Editing a minibinder against a Streptomyces RsbRD N-terminal domain-containing protein

The target sequence: MTAEINTRLLVEILTARRDDFLAQWTRTIGDDLQGRLSLAELGHELGELYEAVLKAISVGGLDGRGEHFGEARGLLIELSRNRARQGFTPTETARSVFALKEVLEPSLAGEAASAQAYRTWRTRW

The starting minibinder, 67 residues long: MSYSDVAEAYEAARKEIRELSKTSKGKRSEGEIAKKIEKKLRKEGYSDEAIMVPFALVALDLLFASL

The target's site was mostly helical. Pro90 and Thr91 lay at one end, Leu76, Ala94, Val97 and Phe98 formed a nonpolar middle, and Ile57, Leu62 and Phe69 made a further nonpolar patch, with Arg65, Arg73 and Lys101 adding positive charge. The binder laid its third helix along this surface, with support from its first and second. Every structure and effect described here came from computational prediction, and none was measured. Each candidate was made from the best design so far, the incumbent, and compared with it.

The first candidate changed lysine 15 to arginine, aspartate 48 to lysine and alanine 65 to aspartate, and came out ahead in the prediction. On the binder's third helix, Lys48 rested against the target's Pro90 as the aspartate had, while neither Arg15 nor Asp65 held a lasting contact. Elsewhere, the binder's Leu57 reached target Ile77 and its Leu60 reached target Arg73, though its Ser66 lost packing against target Lys101. The contacts singled out no edit as the cause, and all three were carried forward.

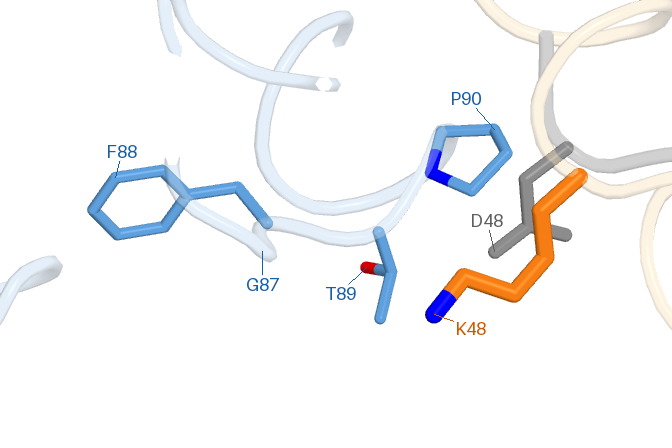
Aspartate 48 to lysine is shown with the old side chain gray, the new one orange, and target residues including Thr89 and Pro90 blue. Only one of the repeated predictions is pictured each time, with dashes for its possible hydrogen bonds; the text counts only contacts that most of the models share.

Changing phenylalanine 55 to tyrosine, leucine 63 to methionine and leucine 67 to arginine put the second candidate far behind in the prediction. The phenylalanine had lain against the target's Pro90, and both leucines against its Lys101. The candidate could not be placed reliably on the target. An arginine near that lysine may have been repelled, or a hydroxyl poorly tolerated at a nonpolar contact.

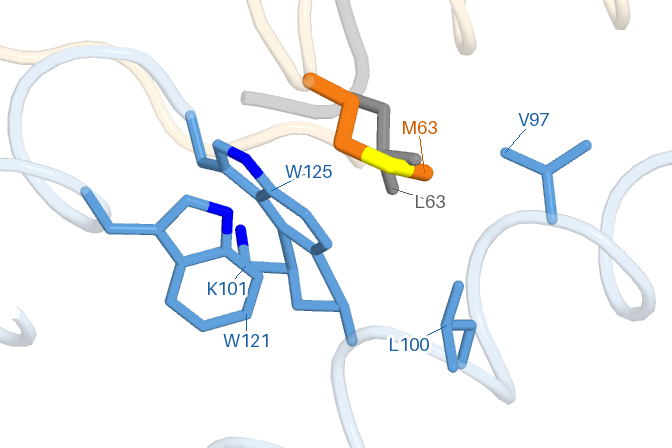
Leucine 63 to methionine is shown with the target's Val97, Leu100 and Lys101.

The third candidate, with lysine 48 to methionine and alanine 56 to methionine, also came out far behind. In the incumbent, Lys48 touched the target's Pro90, and Ala56, midway along the third helix, sat against the target's Leu76. No dependable arrangement emerged after the edits. Alanine lets helices approach closely, so a long methionine in its place may have held them apart.

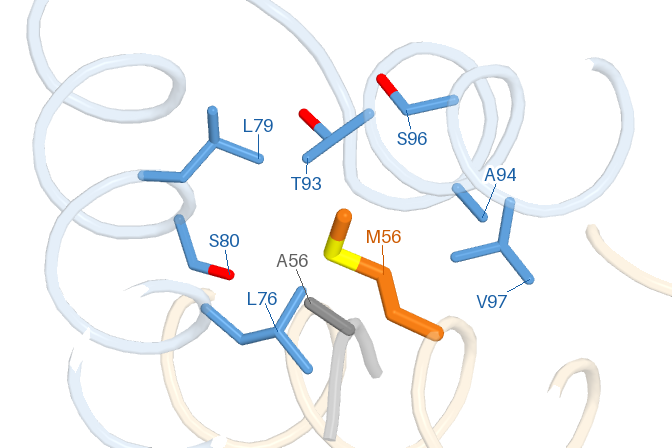
Alanine 56 to methionine appears among the target's Leu76, Ser80, Thr93 and Val97.

Next came alanine 59 to glycine and leucine 60 to glycine, which left the candidate behind the incumbent. The alanine had nestled among the target's Ala94, Val97 and Phe98, and the leucine against its Phe69, Arg73 and Leu76. The new placement was uncertain. Glycine offers no side chain for such packing and tends to destabilize helices, and either could account for the loss.

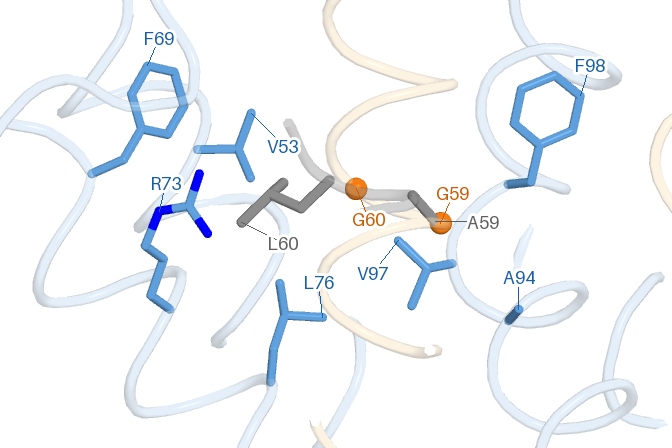
Alanine 59 to glycine and leucine 60 to glycine are drawn with the target's Phe69, Leu76, Val97 and Phe98.

With glutamate 38 to leucine and alanine 56 to phenylalanine, the fifth candidate fell far behind in the prediction. Glu38, on the binder's second helix, had touched the target's Pro90 and hydrogen-bonded to the backbone and side chain of its Thr91. A leucine side chain cannot make those bonds, and a ring at position 56 probably crowded the target's Leu76. The modelled complex was too uncertain to confirm either explanation.

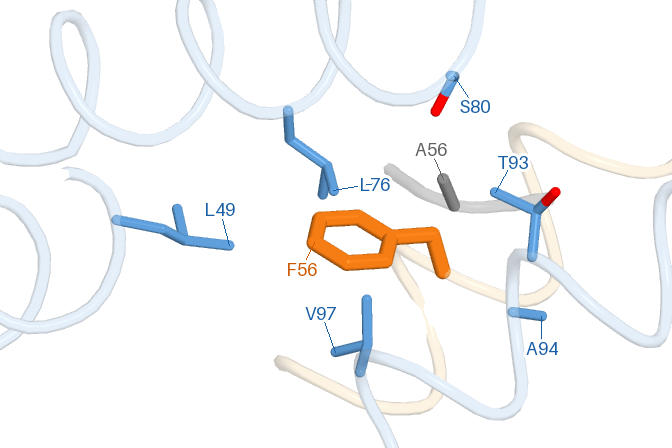
Alanine 56 to phenylalanine is laid onto the earlier design's pose, beside the target's Leu76, Ser80 and Val97.

The sixth candidate carried phenylalanine 55 to isoleucine and leucine 57 to aspartate, and came out behind. The isoleucine still met the target's Pro90. The leucine had leaned on the target's Arg73 and Ile77, whereas the aspartate only grazed its Arg73 and Leu76 and formed no salt bridge. Arginine has a nonpolar stalk as well as a charged tip, and packing may have mattered more here than an opposite charge.

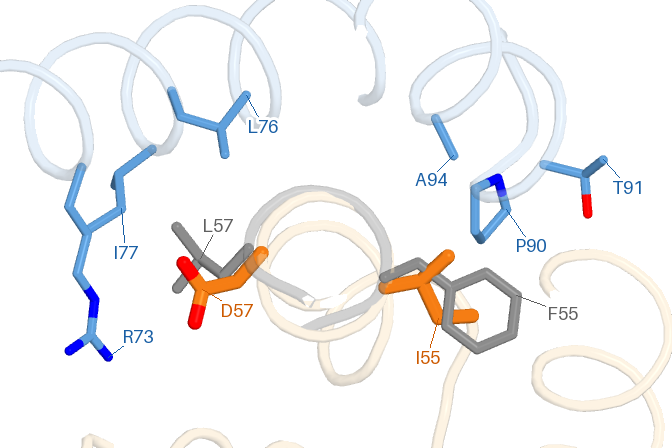
Phenylalanine 55 to isoleucine and leucine 57 to aspartate appear with the target's Arg73, Ile77 and Pro90.

Glutamate 38 to tyrosine, valine 53 to leucine and alanine 56 to glutamate together came out far behind in the prediction. The old residues had contacted the target's Thr91, Ile77 and Leu76 respectively, and their replacements could not be located with confidence. Burying a charge against leucine would be costly. Each enlargement of the binder's Ala56 had now accompanied a large setback, suggesting a lack of room, although none was tested alone.

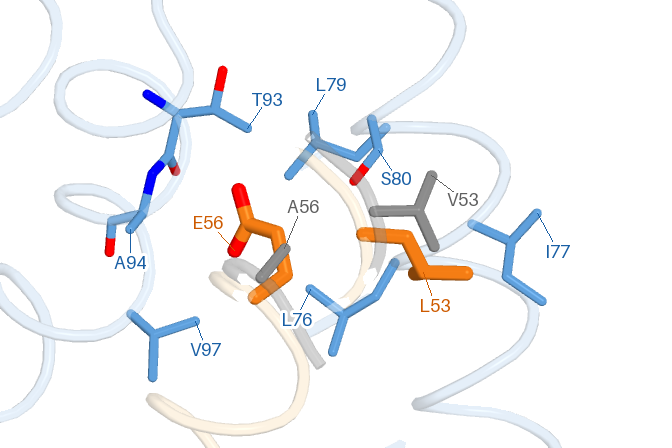
Valine 53 to leucine and alanine 56 to glutamate are shown near the target's Leu76, Ile77 and Ser80.

The eighth candidate changed glycine 31 to threonine, methionine 52 to threonine and valine 53 to isoleucine. It came out ahead and became the incumbent. The binder's Thr52 retained the target's Ser80, Pro90 and Thr93 but gave up its Ala84 and Thr89, while the isoleucine stayed on target Ile77. The binder's Thr31 only brushed the surface, and its Asp61 lost a salt bridge to target Arg65. Replacing a glycine may have steadied the second helix, but the contacts did not explain the gain.

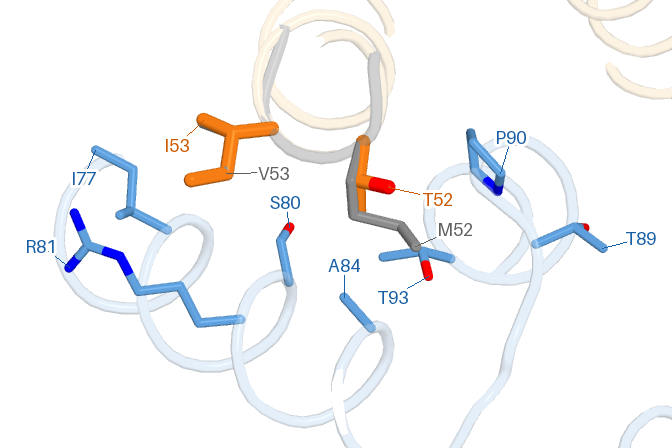
Methionine 52 to threonine and valine 53 to isoleucine are drawn with the target's Ile77, Ser80, Pro90 and Thr93.

Alanine 34 to valine, phenylalanine 55 to histidine and leucine 62 to valine sent the ninth candidate far behind. The binder's Val34 still touched the target's Thr91 and Phe98 and added Ala94, but lacked alanine's backbone hydrogen bond to Thr91. The histidine met target Pro90 and Ala94, and the binder's Val62 settled against target Phe98 and Trp125. Added contact was evidently not enough, perhaps because polar histidine suited its nonpolar surroundings poorly or valine crowded position 34.

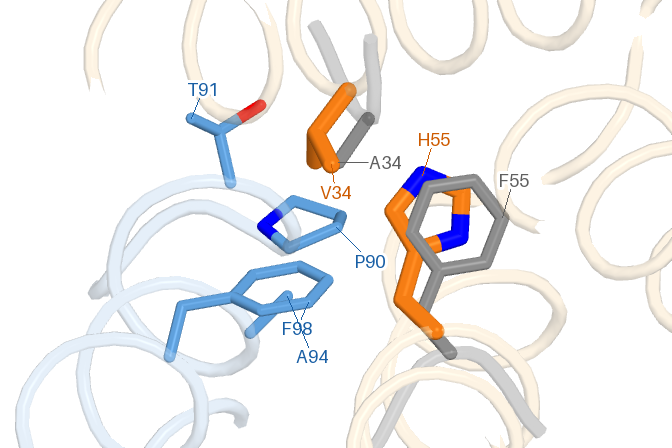
Alanine 34 to valine and phenylalanine 55 to histidine appear beside the target's Pro90, Thr91, Ala94 and Phe98.

The tenth candidate paired leucine 57 to glycine with aspartate 65 to asparagine and came out behind in the prediction. The asparagine picked up a contact with the target's Arg124, but the glycine lost the leucine's hold on target Arg73. As with the earlier aspartate, removing nonpolar packing at position 57 was a plausible cause.

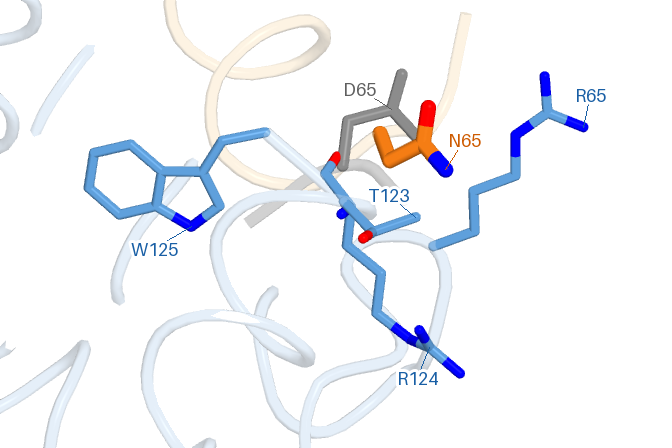
Aspartate 65 to asparagine is shown with the target's Arg65, Arg124 and Trp125.

Phenylalanine 55 to leucine and phenylalanine 64 to methionine brought the eleventh candidate out ahead, and both edits were kept. The leucine touched the target's Ala94 as well as Pro90. The methionine preserved contacts with the target's Val53, Ile57, Leu62 and Phe69 and added Gly64. These flexible nonpolar side chains may have fitted better than rigid rings. The binder's Leu62 and Leu63 also gained packing against target Phe98 and Leu100 respectively, although its Ala34 lost the hydrogen bond to target Thr91 and its Glu30 neared the like charge of target Glu102.

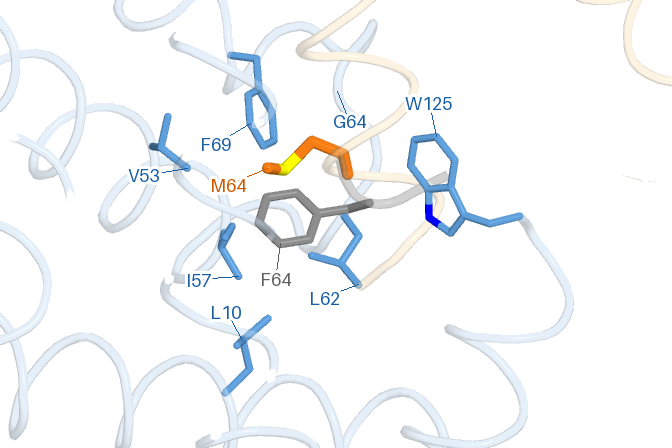
Phenylalanine 64 to methionine is drawn among the target's Val53, Ile57, Leu62, Gly64 and Phe69.

The twelfth candidate, with glutamate 38 to glutamine and leucine 62 to tyrosine, came out about level, so the incumbent stayed. Glutamine reproduced the hydrogen bonds to the target's Thr91, suggesting that they did not need a charge. Tyrosine lay against the target's Phe98, as leucine had.

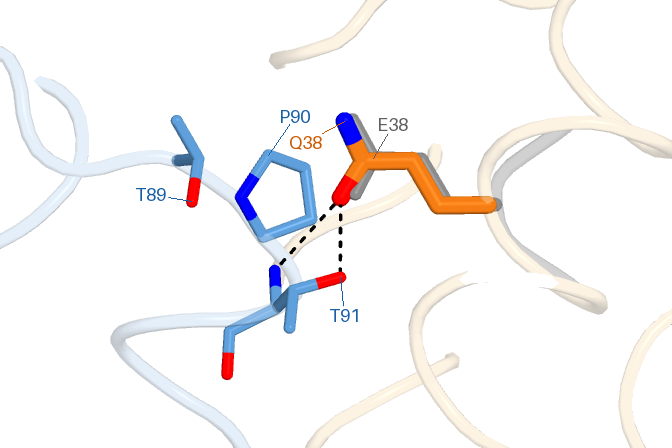
Glutamate 38 to glutamine appears with the target's Thr89, Pro90 and Thr91.

Changing alanine 59 to tyrosine, leucine 63 to glutamine and leucine 67 to valine left the next candidate far behind in the prediction. The binder's Leu63 had rested on the target's Val97, Leu100 and Lys101, and its terminal Leu67 on the target's Leu10 and Leu62. No trustworthy placement was found for the candidate. Tyrosine probably overfilled the alanine's space by target Ala94, Val97 and Phe98, and the other edits may have weakened nonpolar packing.

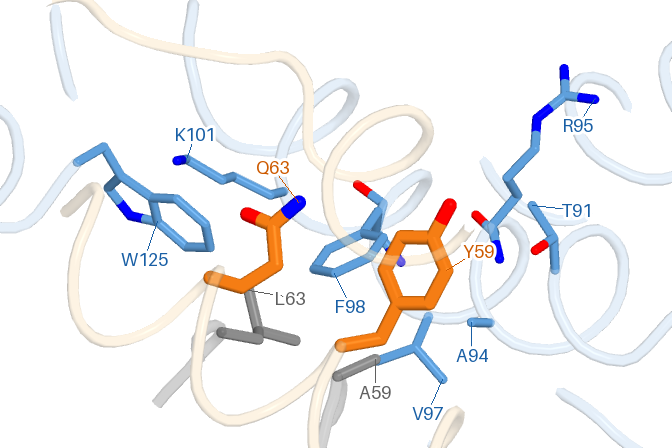
Alanine 59 to tyrosine and leucine 63 to glutamine are laid onto the earlier design's pose, near the target's Ala94, Val97, Phe98 and Lys101.

The fourteenth candidate combined glycine 26 to tyrosine, alanine 34 to glycine and leucine 63 to lysine, and came out far behind. The binder's Gly26, in a loop, had only skimmed target Trp125, while its Ala34 had touched target Thr91. The new contacts were unresolved. Lysine at position 63 would bring positive charge toward the target's Lys101 and its nonpolar neighbours, a likely mismatch.

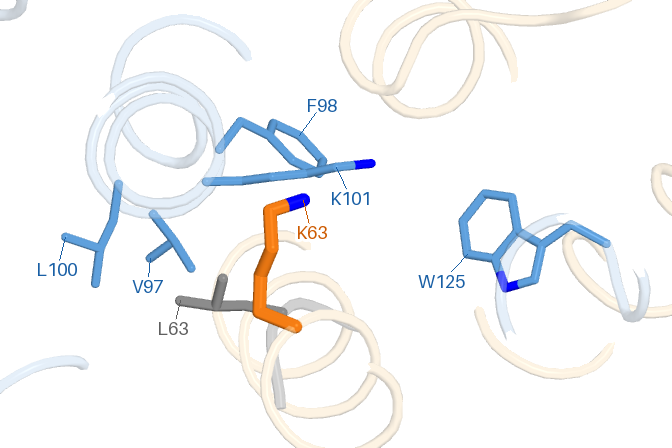
Leucine 63 to lysine is shown beside the target's Val97, Leu100 and Lys101.

With alanine 7 to glutamine, isoleucine 17 to phenylalanine and glutamate 30 to aspartate, the fifteenth candidate came out ahead in the prediction and replaced the incumbent. On the binder's first helix, Phe17 reached the target's Phe98, which isoleucine had not, while Gln7 made no regular contact. The shorter Asp30 kept both the packing against target Phe98 and the salt bridge to target Lys101, but no longer sat close to target Glu102. Added aromatic contact and reduced repulsion may both have helped.

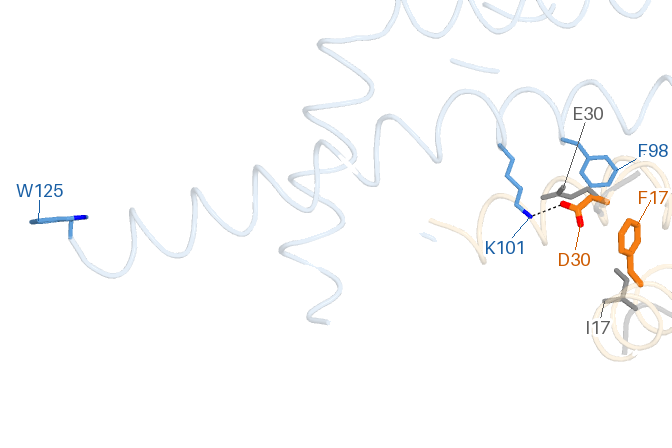
Isoleucine 17 to phenylalanine and glutamate 30 to aspartate are drawn with the target's Phe98, Lys101 and Trp125.

Serine 24 to alanine and leucine 62 to valine put the sixteenth candidate ahead, and both were carried forward. Position 24 stayed clear of the target, the valine kept leucine's contact with target Phe98, and the binder's Met64 lost touch with target Val53. These contacts left the gain unexplained, though alanine may have stabilized the first helix. The same valine had appeared in the ninth candidate, making the other edits there the likelier cause of that setback.

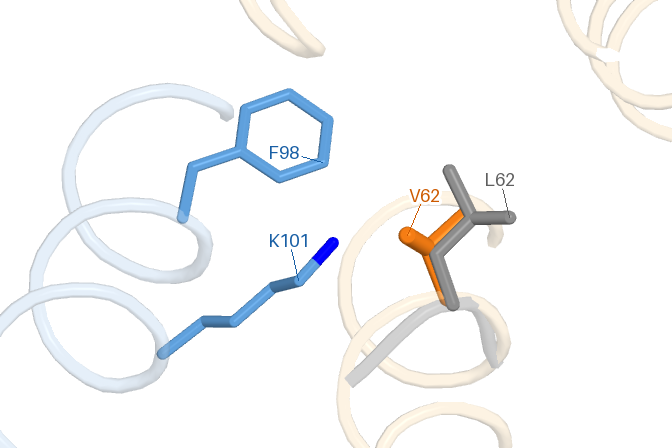
Leucine 62 to valine appears next to the target's Phe98 and Lys101.

The seventeenth candidate changed leucine 57 to phenylalanine and alanine 59 to arginine, and came out far behind in the prediction. The leucine had lain along the target's Arg73, and the alanine against its Ala94, Val97 and Phe98. The candidate took up no convincing position. A long, charged arginine probably could not fit where a methyl group had, echoing the earlier tyrosine.

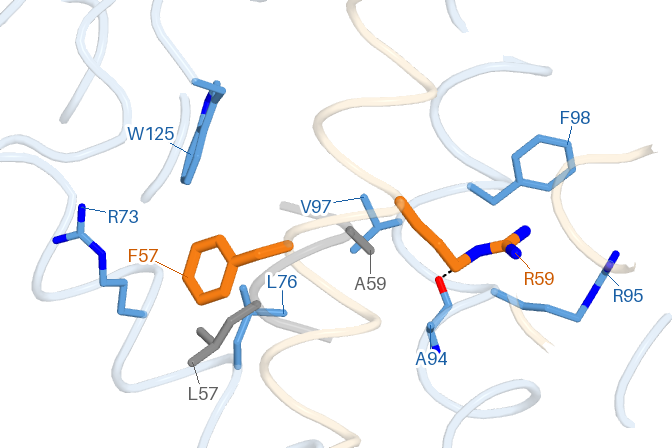
Leucine 57 to phenylalanine and alanine 59 to arginine are shown with the target's Arg73, Ala94, Val97 and Phe98.

The sixteenth candidate was therefore the best overall, far ahead of the starting design in the prediction and with a confidently modelled interface. It combined its own edits with those of the first, eighth, eleventh and fifteenth candidates.

Its sequence: MSYSDVQEAYEAARREFRELSKTAKGKRSDTEIAKKIEKKLRKEGYSKEAITIPLALVALDVLMDSL

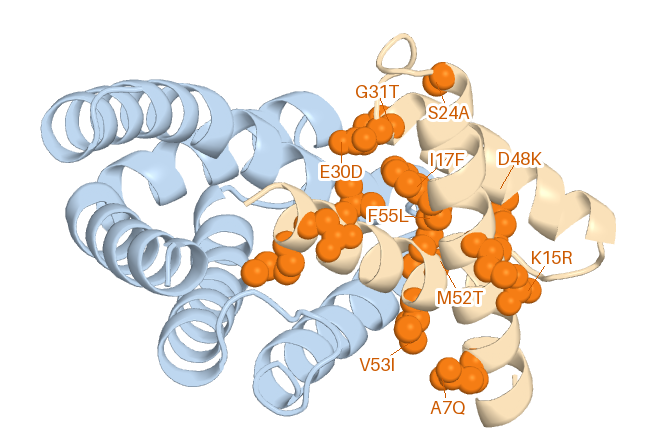
The whole final complex is shown with the target pale blue, the binder pale orange and the side chains that differ from the start as orange spheres.

Because edits always came in groups, the preferences at single positions remained inferences. The predictions favored a closely fitting, largely nonpolar third helix. Alanine suited binder position 56, against the target's Leu76, and position 59, against its Ala94, Val97 and Phe98. Around these, the favored residues were leucine at 55, 57, 60, 63 and 67, and methionine at 64 for the patch by target Phe69. Support came from binder Phe17 and Val62 around target Phe98, a short acidic residue at 30 for target Lys101, and glutamate or glutamine at 38 to hydrogen-bond with target Thr91.

The predictions disfavored bulky or charged side chains at binder positions 56 and 59, glycine along the contact face, and polar or charged replacements at 55, 57 and 63. Even isoleucine at 55 and methionine at 63 appeared only in candidates that fell behind, so shape probably mattered alongside nonpolar character.